Substitutions in a minibinder designed against a Paenibacillus DUF2007 domain-containing protein

The starting design was an 83-residue minibinder with a short strand and three helices, modelled against a DUF2007 domain-containing protein from Paenibacillus. All structures and outcomes were computed, so statements about binding are predictions with no affinity measurements behind them.

Target: MFKDRDKAIVRFSGEKEALRAVSSLLVDREVDFVFHKDKGGYLRTIDMLERKAWIALHKELAEKHPALEIKLW

Starting design: DEEFYIGFFRKVLRELESGDLDQVKSYIIELVDKADDDLGREIAKAFIRKLMRVVKRLINEDNSKELRELYRFLKKKLEKLEQ

The binder's strand lay alongside the target strand carrying Phe33 and Phe35. Its third helix rested Leu39 and Ile43 on a surface formed by those phenylalanines and target Leu19, Arg20 and Ser23. Salt bridges included binder Arg10 with target Asp47 and binder Asp36 with target Lys37. Each variant was made from the best design so far, termed the baseline, and compared with it.

The first substitution was G7F, and its predicted effect was a tighter hold on the target. Binder Gly7 had formed a backbone hydrogen bond with target Phe33. Phe7 kept that bond and also packed against the Phe33 side chain, while binder Glu42 drew away from target Arg20. The added aromatic contact probably explained the gain, and G7F entered the baseline.

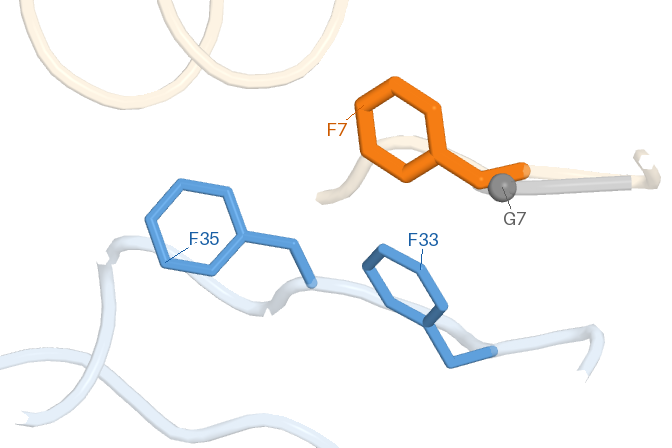
G7F with target Phe33 and Phe35; in all close-ups the old side chain is gray, the new one orange and the target's residues blue. The close-ups each come from a single predicted structure, whose polar contacts are dashed; a bond that most other predictions lack is treated as absent in the text.

I6E greatly weakened predicted binding and was discarded. Binder Ile6 had rested against target Val34, whereas the variant could not be placed reliably on the target. Glutamate favors strands less than isoleucine does, and its charge may have been unwelcome beside a nonpolar neighbor.

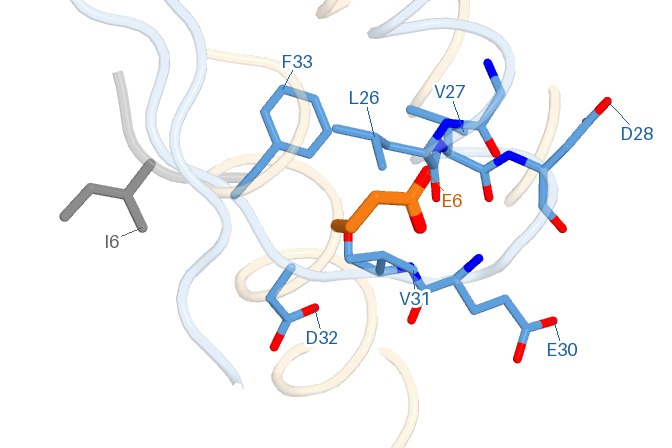
I6E superimposed on the baseline pose, with target residues including Glu30, Val31, Asp32 and Phe33.

With E2H in place, the binder appeared to match the baseline in predicted affinity. Binder Glu2 had no persistent partner in the baseline, and His2 only grazed target Asp38. This loop position seemed to contribute little, and Glu2 stayed.

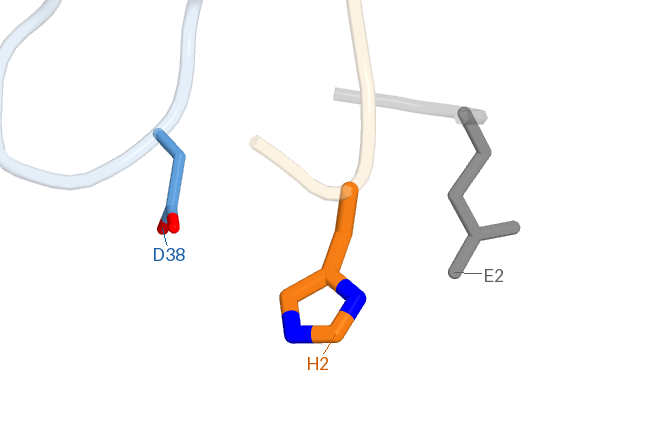
E2H near target Asp38, with the old binder superimposed on the new pose.

Once F9Y was made, the binder was expected to grip about as tightly as the baseline. Like Phe9, binder Tyr9 packed against target Glu30 and hydrogen-bonded through its backbone to Asp32. It also reached target Val27, but binder Lys50 stopped packing against Glu30. These shifts may have cancelled, and Phe9 was retained.

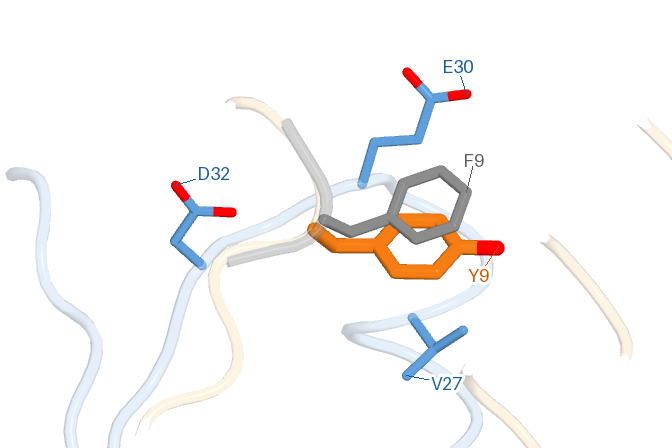
F9Y with target Val27, Glu30 and Asp32.

The next substitution, Y5I, gave a tighter modelled hold. Binder Ile5 preserved the backbone hydrogen bond to target Phe35 and the packing on Lys37, but gave up the tyrosine's packing on Phe35. Binder Lys34 gained a backbone hydrogen bond to target Lys37. Isoleucine is β-branched and suits strands, so it may have steadied the pairing. Y5I was carried forward.

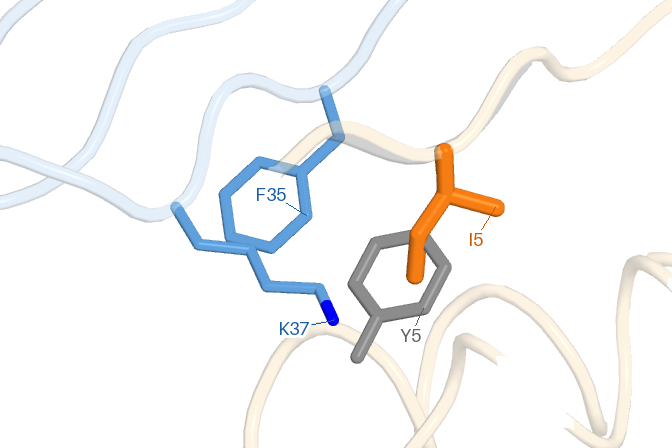
Y5I with target Phe35 and Lys37.

R10H and I43L together weakened predicted binding. Binder His10 kept the backbone hydrogen bond to target Asp32 but, being shorter and mostly neutral, lost the salt bridge to Asp47. Binder Leu43 still touched target Ser23 and Phe35 but no longer Phe33, while binder Leu39 picked up target Lys16. Either loss could have been responsible, and neither substitution was kept.

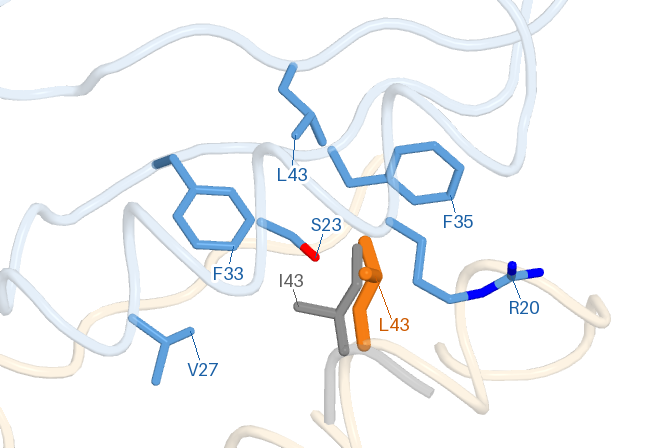
I43L with target residues including Ser23, Phe33 and Phe35.

With E42P in place, the binder was predicted to fall far short of the baseline. Binder Glu42 had only brushed target Arg20, yet the variant had no dependable bound arrangement. Proline cannot donate a backbone hydrogen bond, so it probably disturbed the third helix between interface residues Leu39 and Ile43. The baseline stood.

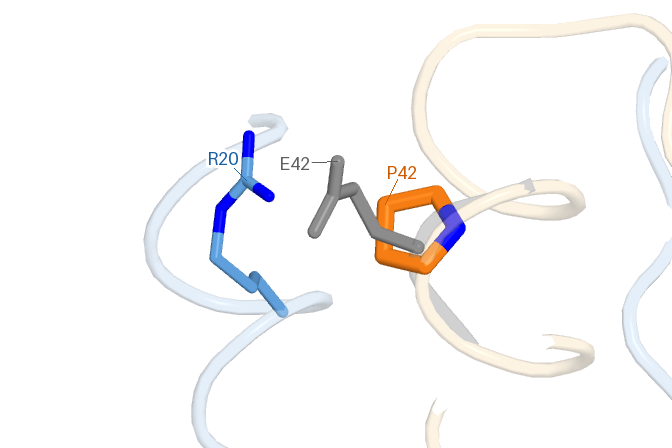
E42P superimposed on the baseline pose, with target Arg20.

Once F7N was made, the expected grip was far looser. Binder Phe7 had by then been packing on both target Phe33 and Phe35, and with asparagine the binder's position became uncertain. Since glycine had been tolerated earlier, lost packing seemed an incomplete explanation, and a polar amide against these rings may have carried its own cost. Phe7 stayed.

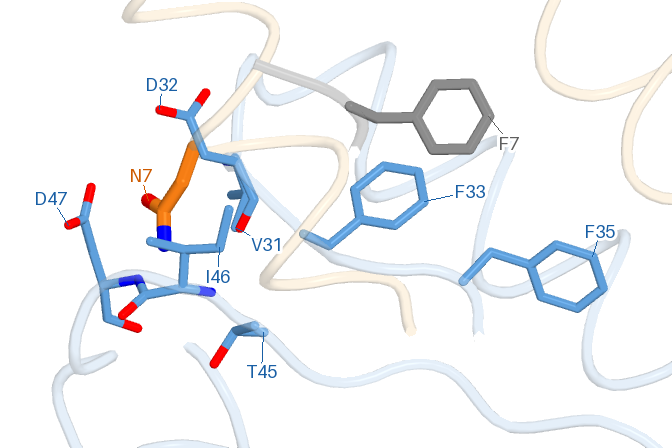
F7N superimposed on the baseline pose, with target residues including Asp32, Phe33 and Phe35.

The next variant combined L39R and A46P, and its computed hold was much looser. Binder Leu39 had nestled against target Leu19, Arg20 and Phe35, and binder Ala46 had lightly touched target Val27. No trustworthy complex emerged. A positive charge near target Lys16 and Arg20, a proline within the helix, or both could have been the cause. The pair was dropped.

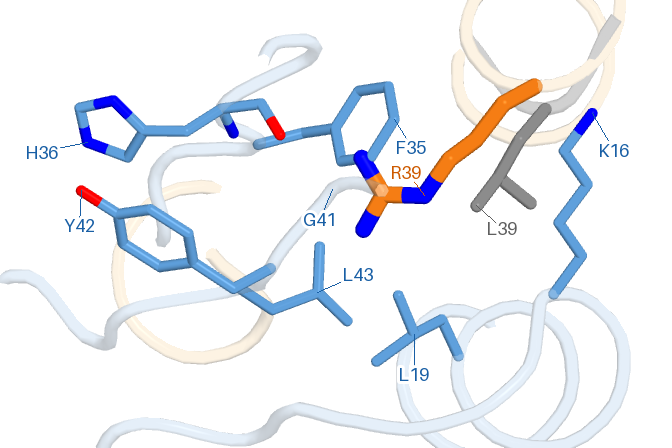
L39R superimposed on the baseline pose, with target residues including Lys16, Leu19 and Phe35.

L39E alone sharply weakened predicted binding and was also dropped. The leucine's contacts again gave way to an ill-defined complex, even though glutamate complemented the nearby positive charges. This suggested that binder position 39 needed a nonpolar side chain to cover target Leu19 and Phe35.

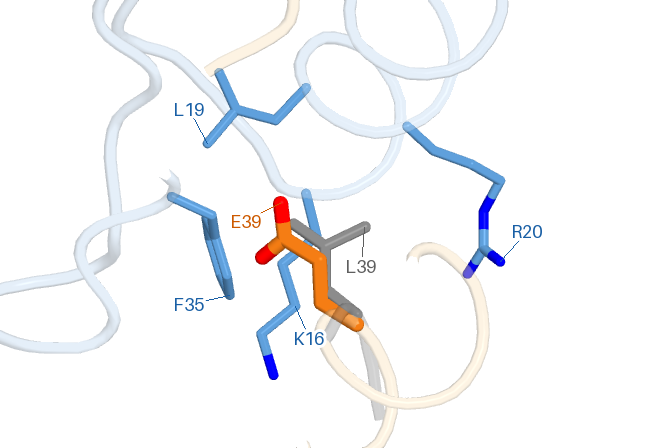
L39E superimposed on the baseline pose, with target Lys16, Leu19, Arg20 and Phe35.

With E42S and I43V in place, the binder appeared to underperform the baseline in predicted binding. Binder Ser42 gained a hydrogen bond to target Arg20, but the smaller Val43 kept only target Ser23, losing Phe33 and Phe35. Binder Phe7 also lost contact with target Phe35. Thinner aromatic packing was a plausible cause, although the substitutions were not tried separately. Neither was retained.

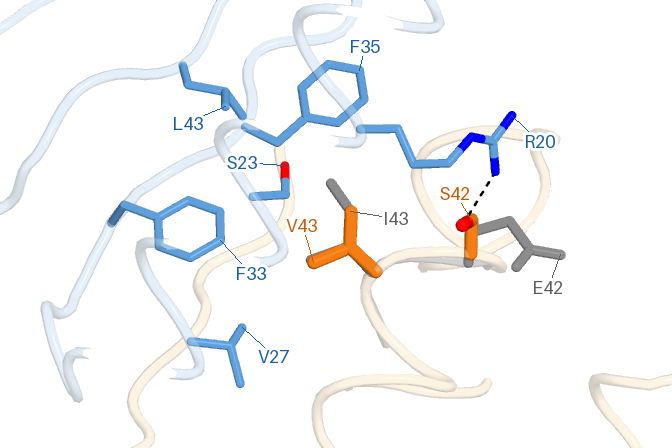
E42S and I43V with target residues including Arg20, Ser23, Phe33 and Phe35.

Once E3D and D36Q were made, the binder was expected to grip far more loosely. Both original residues had engaged target Lys37, binder Glu3 through a backbone hydrogen bond and binder Asp36 through a salt bridge. The variant could not be positioned with confidence. Neutral glutamine cannot form that bridge, and aspartate may have altered the backbone leading into the strand, but their shares were unresolved. Both were discarded.

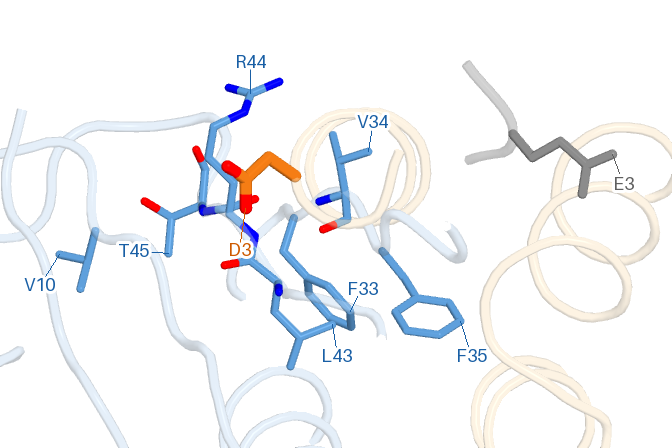
E3D superimposed on the baseline pose, with target residues including Phe33, Val34 and Phe35.

The next substitutions were F8S and E42D, and the predicted hold was much tighter. Binder Phe8 had lain against target Asp32 and Ile46, whereas Ser8 hydrogen-bonded to Asp32, which also gained a salt bridge with binder Arg10. Binder Asp42 packed against target Arg20 and formed a salt bridge that the longer glutamate had not. Binder Ile6 lost its contact with target Val34. Better polar pairing at both sites probably contributed, and both substitutions entered the baseline.

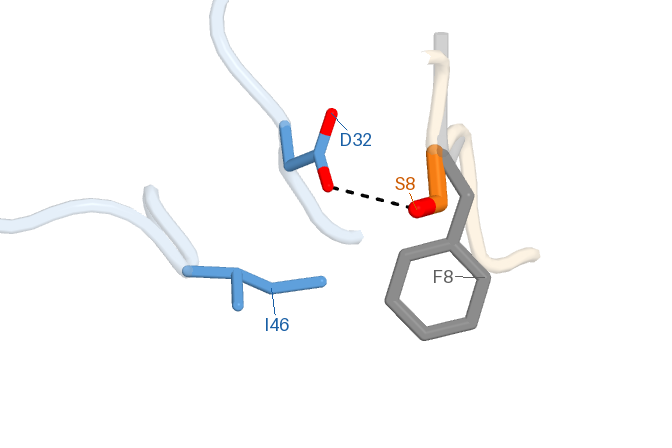
F8S with target Asp32 and Ile46.

S8M weakened predicted binding. Binder Met8 packed on target Asp32 and Ile46, much as phenylalanine had, and Asp32 lost both the serine hydrogen bond and the bridge to binder Arg10. New packing of binder Arg10 on target Glu30 and binder Lys50 on target Asp28 evidently did not compensate. This single substitution indicated that serine had value of its own, perhaps by leaving room for Arg10, and Ser8 stayed.

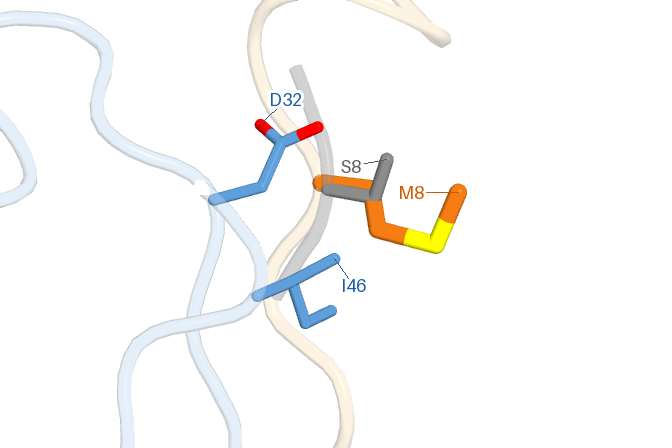
S8M with target Asp32 and Ile46.

With S8P and F47Q in place, the modelled binding fell far below the baseline. Binder Pro8 scarcely met target Asp32, and the serine hydrogen bond and the Arg10 bridge to that residue both disappeared. Binder Gln47, like Phe47, only skimmed target Val27, although removing the ring might have loosened the binder's own core. The effects could not be separated, and the pair was rejected.

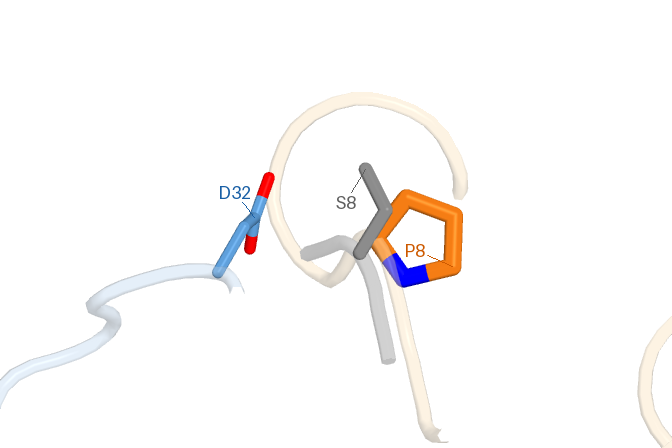
S8P with target Asp32.

Once G19N was made, the expected grip was about the same as the baseline's. Neither residue at this binder loop position made lasting contact with the target, and Gly19 was retained.

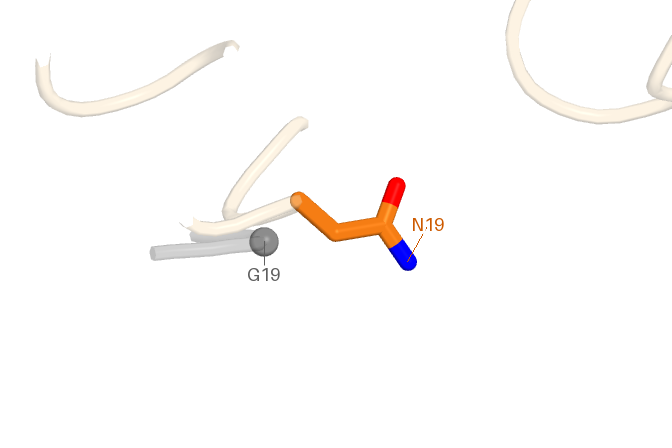
G19N, with no target residue close enough to be drawn.

The best design overall carried Y5I, G7F, F8S and E42D. It was predicted to bind far better than the starting design, with a confidently modelled interface.

Final design: DEEFIIFSFRKVLRELESGDLDQVKSYIIELVDKADDDLGRDIAKAFIRKLMRVVKRLINEDNSKELRELYRFLKKKLEKLEQ

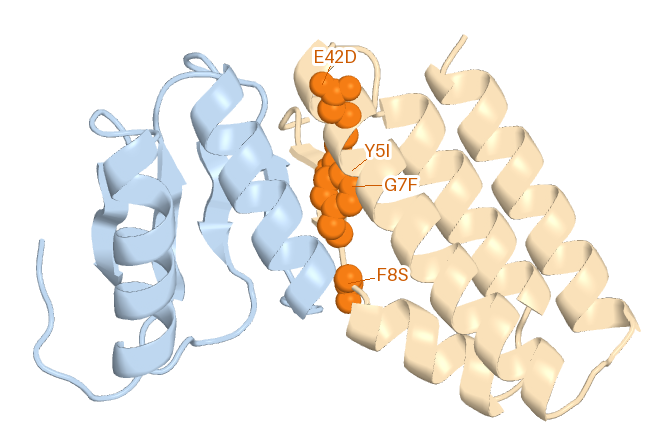
The final complex, with the target pale blue, the binder pale orange and side chains that differ from the start as orange spheres.

Taken together, the predictions favored a binder strand paired with target Phe33 and Phe35, with isoleucine at position 5, isoleucine rather than glutamate at 6, and an aromatic ring at 7. From the helix, they favored nonpolar cover of the same patch by binder Leu39 and Ile43. Around it they favored matched polar partners: binder Ser8 and Arg10 at target Asp32 and Asp47, binder Asp42 at target Arg20, and probably binder Asp36 at target Lys37. Binder positions 2, 9 and 19 tolerated the substitutions tried. The predictions argued against polar or charged side chains at binder positions 7 and 39, bulky nonpolar ones at 8, proline in the third helix and, less certainly, reshaping Ile43.